# Side chain by side chain: a nanobody against a Salinicoccus protein-disulfide isomerase

The target is a protein-disulfide isomerase from Salinicoccus, or possibly one domain of it: MSNEVKHLVLGSDEAETTIESYINIGCPFCSTYIKVIDEIYAPYIESGKIKHVIKHVDRTNGALLKGTVAATYLNYDEPEKAYKDMKKLLETRPEWTGSFEETLMKLEALDLVEQVGQAGRTREILAEAAERGVRVVPTVFIDGEKFDFPVKGEDAEIAEAFKTKLESL

The starting binder is a nanobody (VHH) of 117 residues: EVQLVESGGGLVQPGRSLTLSCAASGSTLGTDPMGWYRQAPGKQRELVAAIFITTTIYADSVKGRFTISRDNAKNSIYLQMNSLRPEDTALYYCARFVRTSTKPFYWGQGTQVTVSS

The predicted pose of the binder on its target:
Amino acid sequence: MSNEVKHLVLGSDEAETTIESYINIGCPFCSTYIKVIDEIYAPYIESGKIKHVIKHVDRTNGALLKGTVAATYLNYDEPEKAYKDMKKLLETRPEWTGSFEETLMKLEALDLVEQVGQAGRTREILAEAAERGVRVVPTVFIDGEKFDFPVKGEDAEIAEAFKTKLESL
Amino acid sequence: EVQLVESGGGLVQPGRSLTLSCAASGSTLGTDPMGWYRQAPGKQRELVAAIFITTTIYADSVKGRFTISRDNAKNSIYLQMNSLRPEDTALYYCARFVRTSTKPFYWGQGTQVTVSS
Repeated sequence: MSNEVKHLVLGSDEAETTIESYINIGCPFCSTYIKVIDEIYAPYIESGKIKHVIKHVDRTNGALLKGTVAATYLNYDEPEKAYKDMKKLLETRPEWTGSFEETLMKLEALDLVEQVGQAGRTREILAEAAERGVRVVPTVFIDGEKFDFPVKGEDAEIAEAFKTKLESL
Repeated sequence: EVQLVESGGGLVQPGRSLTLSCAASGSTLGTDPMGWYRQAPGKQRELVAAIFITTTIYADSVKGRFTISRDNAKNSIYLQMNSLRPEDTALYYCARFVRTSTKPFYWGQGTQVTVSS
């Protein structure tokens, strides 16, 4: 039988609120999004109020193709480590997105290895994204509803949008 | 010393097929990431296809027409190129990433593919 699909998930399966983030690790707007929300989501994740599901969307061009490759090196069986490694990759994007050589050298420097069994997850994420109208990254859903935020805005504008939304829950 | 030798290039008419081979020596391929790149005259080298343990990736311009594969028994990778077009004309290079090397990225000498009437 095929392997059960496993996403990168932080927080409790018992959380009342689920946040789904469609991202690509090569995307600069995704880097800003994760940087901003990391401290904002943390207390809600720690208290068990939020489950954060991170869905890496495959793309085939430029830096996003390198992000597609990098995502297959994250071990979702250790989700806190995978998230930490993902953040480091996002923070250092200019160092490794310029070529596959740079990408592979970065993954090696982080002591990461390709994880097997990625094809089913990739297909599910792409099909789901198409069905839900996800055309760009980052795209965020909160409890199944697409949440519009100022993706290209200043860090403080993005932070305010998420703080306001989470406080309203 | 890790060496990569490409073969299978040639002159073909549009719409025809070619299979490129890349044989490795110096160490067993194992699960090393490998790929095919190409460089047309006056253009920068671009990735065509790459193969990892389970993942394969393709440039948009070749997706659906080209297939990368690995045969560890022959210590080789292949590129099956179908429905060739004049814009596929280029020098094709095999590349290998060897994690245990201080200079981990290795290139072959290239094999020429020319697609023309």

The site has a helical part, where the target's L65, V69, F100, L104 and M105 offer nonpolar surface alongside the acidic E101 and E108. It also takes in a target loop that carries D111, V113, E114 and V116. The binder's CDR2 loop starts out against the target's L65, V69, F100, E114 and V116, while its CDR3 loop covers the helix from E101 to E108. Numbering runs sequentially along each chain and follows no antibody scheme.

Every structure and binding outcome here comes from computation, and none is measured. Each step makes one mutation in the parent, meaning the best design so far, and is judged against it.

## CDR2 and CDR3 on the target's helices

Here's what F to V at position 52 does to the starting binder: it lowers predicted affinity. In the parent, this CDR2 phenylalanine rests against the target's V69 and E114. The valine variant cannot be placed on the target with confidence, so there are no new contacts to compare. Valine is short and branches close to the backbone, and it may simply fail to reach the surface.

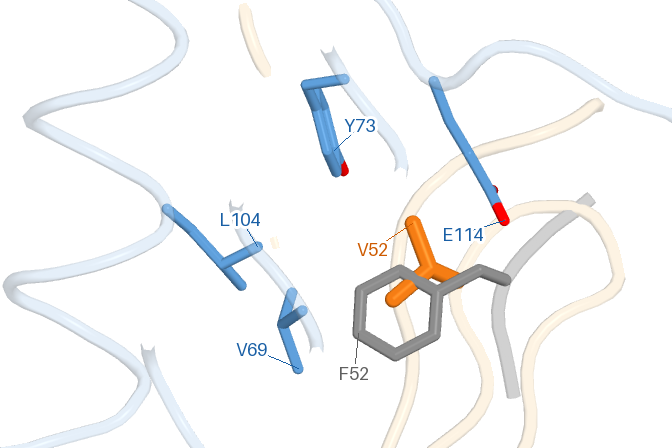
F to V at binder position 52, with the old side chain in gray, the new one in orange and the target's V69, Y73, L104 and E114 in blue. Dashes in these pictures mark polar contacts in a single prediction; the text follows the consensus of the predictions, so the two can differ.

Next comes R to Y at position 99, and predicted affinity for the target worsens. The parent's arginine, in CDR3, lies against the target's E108, while the variant has no reliable pose. Tyrosine puts a stiff, neutral ring where a flexible, positive side chain was, which is probably a poorer match for an acidic neighbour. The starting design remains the parent.

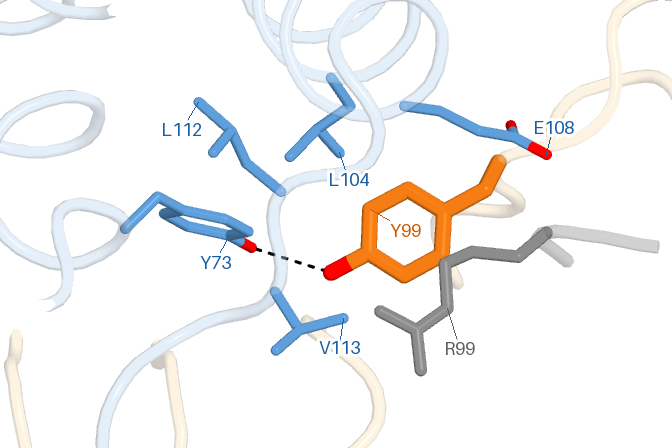
R to Y at binder position 99, shown with the target's Y73, L104, E108, L112 and V113.

Following T to L at position 55, the complex shows improved predicted binding. This CDR2 threonine hydrogen-bonds to the target's E114, partly through backbone. Leucine gives up that bonding and settles against the target's V69. Elsewhere, the binder's F105 picks up the target's M105, while its T54 leaves the target's V116 and its D60 loses a hydrogen bond to the target's T60.

Polar groups can bond to water as well as to a partner, so a surface hydrogen bond often brings little net gain. Covering a nonpolar side chain may be worth more here. L55 is carried forward.

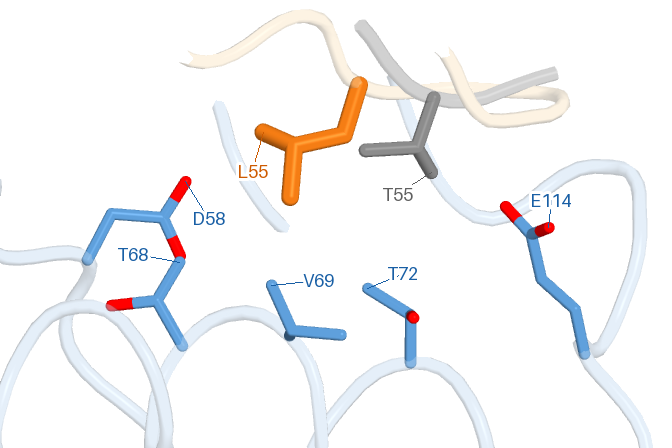
T to L at binder position 55, shown with the target's D58, T68, V69, T72 and E114.

The binder with F to R at position 105 is predicted to be far weaker than its parent. The CDR3 phenylalanine spans the target's E101, L104 and M105, and with arginine no dependable complex emerges. Pairing a positive charge with E101 might look attractive, but the ring's likely job is to cover the leucine and methionine, which a charged group does poorly.

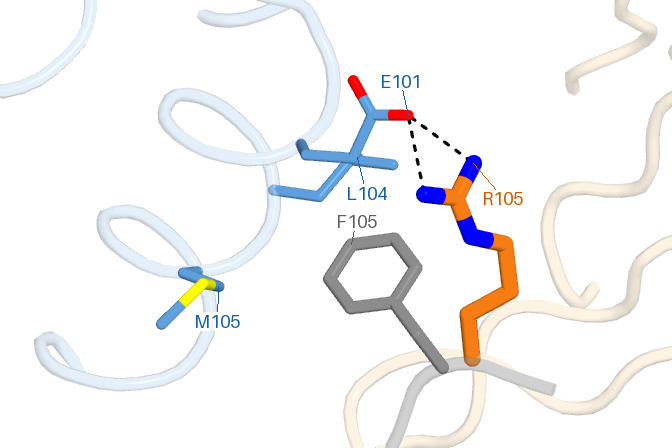
F to R at binder position 105, shown with the target's E101, L104 and M105.

## CDR2 between the target's V69 and E114

Binding to the target after F to L at position 52 is predicted to improve. In the current parent, phenylalanine touches the target's V69, L104 and E114. Leucine keeps V69 and exchanges the others for the target's F100. The binder's A50 now meets F100 too, and its L55 reaches the target's T68.

Taken with the valine result, this suggests a matter of fit: leucine reaches further than valine, yet may let the loop seat better than a broad ring does. The parent now carries L52 and L55.

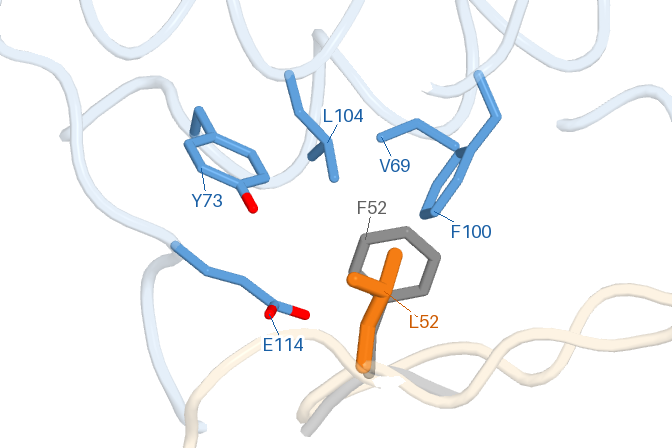
F to L at binder position 52, shown with the target's V69, Y73, F100, L104 and E114.

Changing I to E at position 53 lowers this binder's predicted affinity. The CDR2 isoleucine lies against the target's E114 and V116 and makes a backbone hydrogen bond with E114. Glutamate keeps that bond and the V116 contact, but brings its negative charge close to that of E114. Repulsion is the likely cost, although nearby packing also shifts, with the binder's L52 moving from the target's V69 to Y73 and E114.

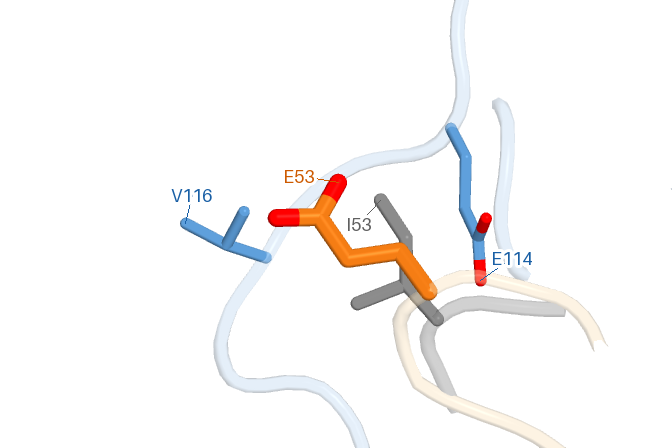
I to E at binder position 53, shown with the target's E114 and V116.

The next mutation is L to R at position 52, and predicted affinity falls sharply. Leucine's contacts with the target's V69 and F100 disappear. Arginine instead hydrogen-bonds to the target's T72 and leans on E114, while the binder's L55 loses the target's T68. The new interactions apparently cannot repay the loss of nonpolar packing, even with an acidic residue close at hand.

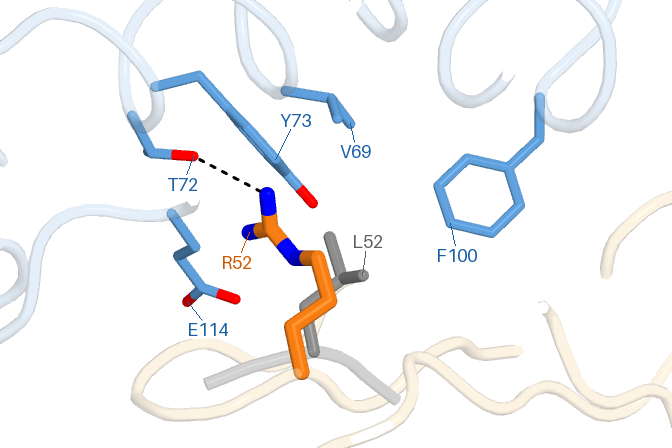
L to R at binder position 52, shown with the target's V69, T72, Y73, F100 and E114.

## CDR3 along the target's L104 and E108

Following F to M at position 97, the complex shows greatly impaired predicted binding. This CDR3 phenylalanine sits against the target's L104 and E108, and so does methionine, so the local contacts do not explain the drop. The losses lie elsewhere: the binder's L52 and L55 part from the target's V69 and T68, respectively, and its R99 loses a salt bridge to the target's D111. Perhaps the rigid ring sets the angle of the whole binder in a way a flexible chain cannot.

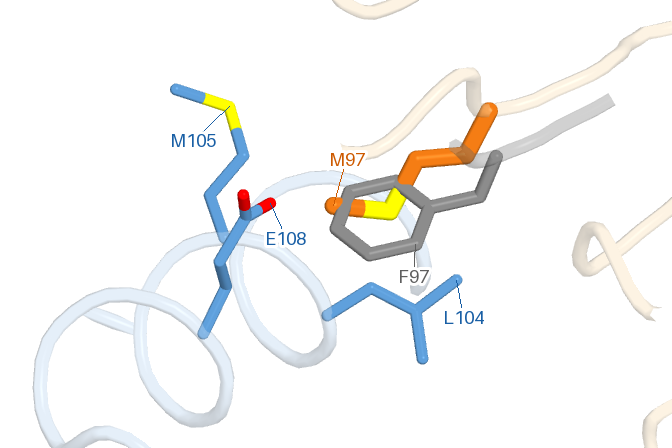
F to M at binder position 97, shown with the target's L104, M105 and E108.

With F to K at position 105, the binder is expected to be much weaker than the parent. The ring that covers the target's E101, L104 and M105 is gone, and the variant has no trustworthy placement. Lysine and arginine fare alike, which supports the idea that this spot needs nonpolar bulk more than a countercharge for E101.

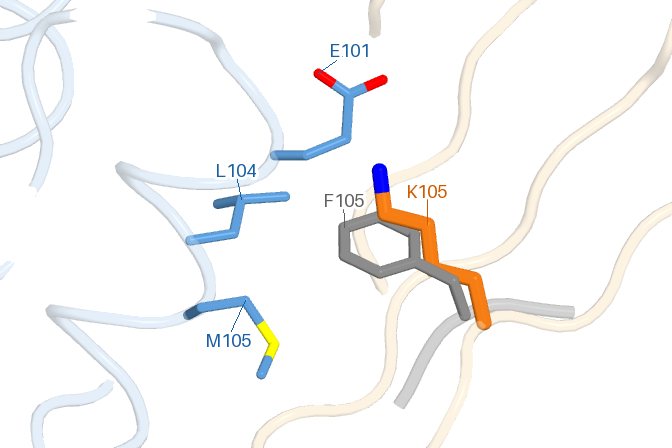
F to K at binder position 105, with the variant laid onto the parent's pose beside the target's E101, L104 and M105.

Predicted binding after F to I at position 97 is greatly reduced. Isoleucine keeps the contact with the target's L104 but not the one with E108. The binder's V98 moves in against both, while its R99 stops packing against E108 and its L52 and L55 again lose the target's V69 and T68. Since neither methionine nor isoleucine can stand in, the size and flat shape of the ring probably matter as well as its nonpolar character.

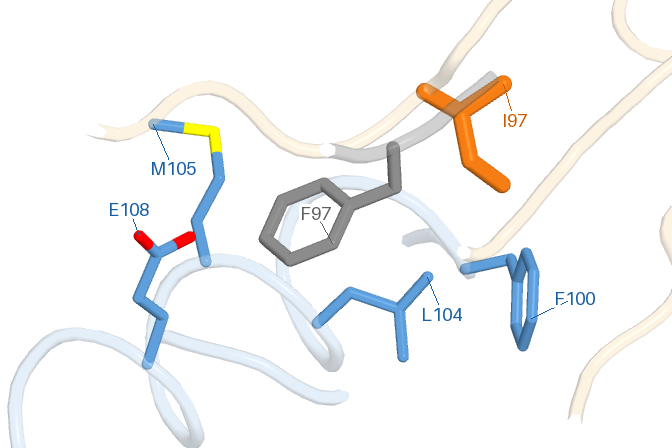
F to I at binder position 97, shown with the target's F100, L104, M105 and E108.

Here's what T to G at position 100 does: it raises predicted affinity. The CDR3 threonine only grazes the target's E108, whereas glycine forms a backbone hydrogen bond with it. Over in CDR2, the binder's T54 loses a hydrogen bond to the target's E114. Glycine allows backbone angles that other residues resist, and that freedom may let the loop turn toward the helix. G100 joins L52 and L55 in the parent.

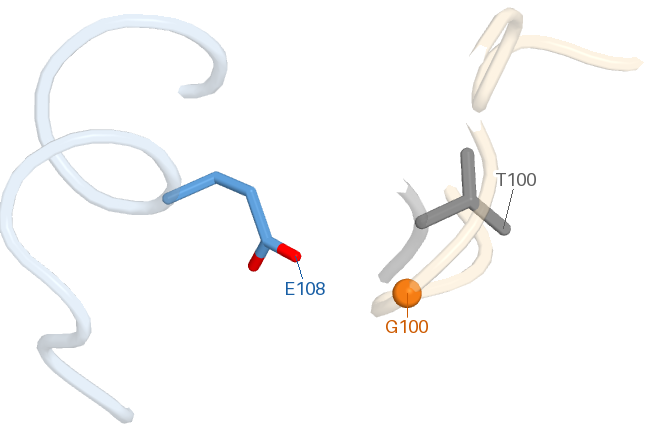
T to G at binder position 100, shown with the target's E108.

Next is R to K at position 99, and computed affinity worsens. In this parent, arginine lies against the target's E108 and V113 and forms salt bridges with E108 and D111. Lysine retains only the packing against E108, and CDR2 both gains and loses contacts. Charge alone seems insufficient: arginine's broad guanidinium group can engage neighbouring acids in a way that lysine's amine, like the tyrosine tried earlier, probably cannot.

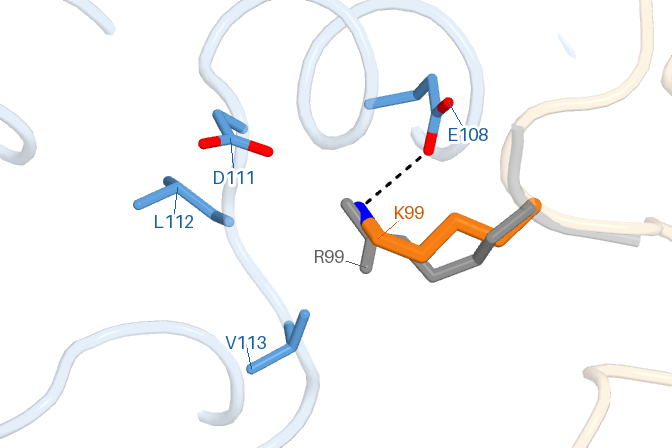
R to K at binder position 99, shown with the target's E108, D111, L112 and V113.

## CDR2 from the target's E114 loop to L65

Following I to P at position 53, modelled binding is severely impaired. Proline still touches the target's E114, but isoleucine's backbone hydrogen bond with that residue is lost, as is its contact with V116. The binder's L52 also slips from the target's V69 to Y73. Proline has no amide hydrogen to donate and constrains the loop, which may explain why it costs more than glutamate, a replacement that preserves the bond.

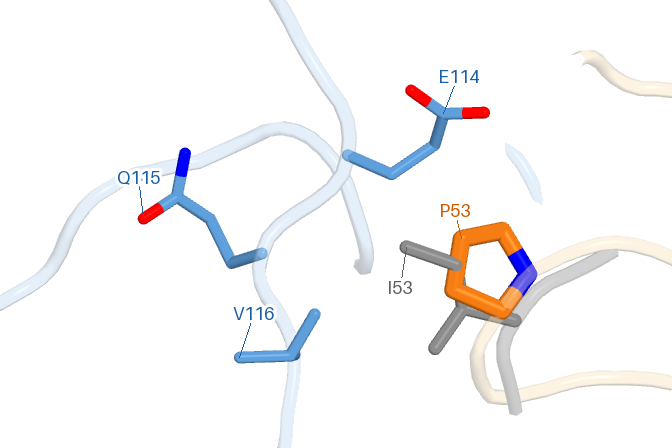
I to P at binder position 53, shown with the target's E114, Q115 and V116.

The binder with L to R at position 52, this time made in the parent carrying G100, is predicted to be far weaker than that parent. The leucine that rests on the target's V69 and F100 is removed, and now the variant yields no convincing pose. The same outcome in both backgrounds suggests that this nonpolar patch is a poor home for a long, charged side chain.

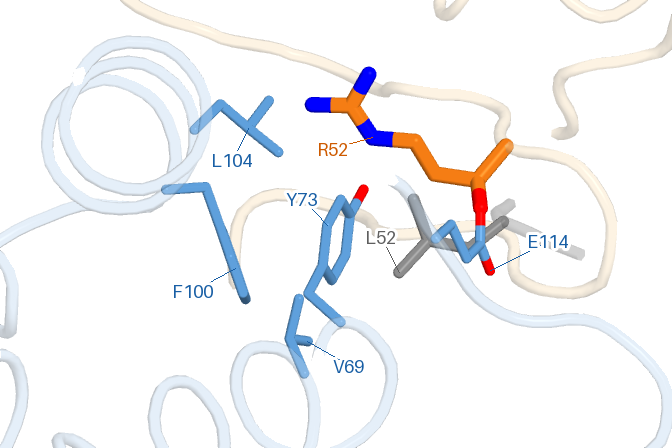
L to R at binder position 52, shown with the target's V69, Y73, F100, L104 and E114.

Binding after I to M at position 57 is predicted to be reduced. This CDR2 isoleucine meets the target's L65 and F100, and methionine keeps both while adding V69. The binder's T54 regains a hydrogen bond to the target's E114, and its L55 loses the target's T72. These contacts do not clearly account for the result, though methionine's flexible chain may cost more to hold in place.

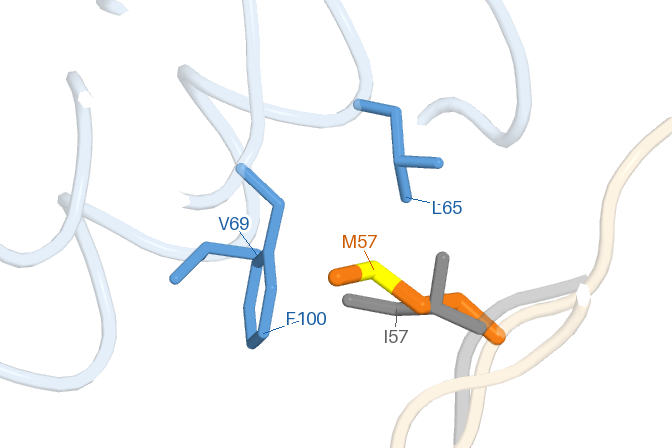
I to M at binder position 57, shown with the target's L65, V69 and F100.

## The whole interface

The best design combines F to L at position 52, T to L at position 55 and T to G at position 100. It is predicted to bind far better than the starting nanobody, and its interface is modelled with confidence.

Its sequence is: EVQLVESGGGLVQPGRSLTLSCAASGSTLGTDPMGWYRQAPGKQRELVAAILITLTIYADSVKGRFTISRDNAKNSIYLQMNSLRPEDTALYYCARFVRGSTKPFYWGQGTQVTVSS

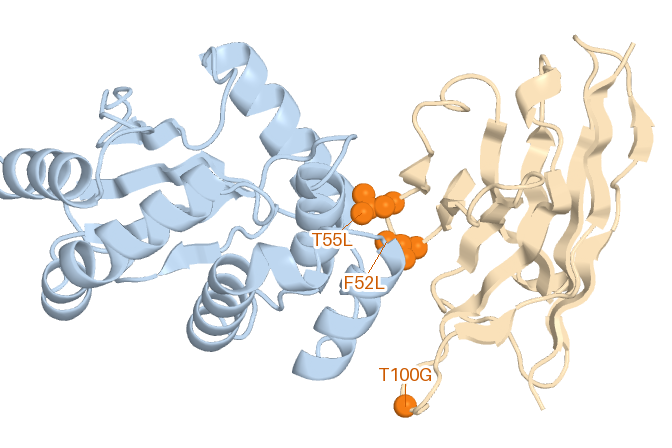
The whole final complex, with the target in pale blue, the binder in pale orange and the side chains that differ from the start as orange spheres.

Several untested binder residues round out the interface. P33 in CDR1 touches the target's L104. From the framework, L47 meets the target's F100, while Y37 and K63 hydrogen-bond to the target's E101 and T60, respectively.

In CDR2, the predictions favor branched, nonpolar side chains of medium size. Leucines at 52 and 55 and isoleucine at 57 cover the target's helical surface around L65, V69 and F100. Isoleucine at 53 lies against the target's loop, with a backbone able to hydrogen-bond to E114.

In CDR3, they favor phenylalanines at 97 and 105 over the target's L104 and its neighbours, arginine at 99 to bridge the target's E108 and D111, and glycine at 100 for a backbone bond to E108.

The largest predicted penalties come from positive charge at binder positions 52 or 105, proline at 53, and methionine or isoleucine in place of the ring at 97. Valine at 52, glutamate at 53, methionine at 57, and lysine or tyrosine at 99 are also disfavored. For all the acidic residues at this site, the predictions favor a mostly nonpolar binding face, with arginine placed where it can reach the target's E108 and D111 together.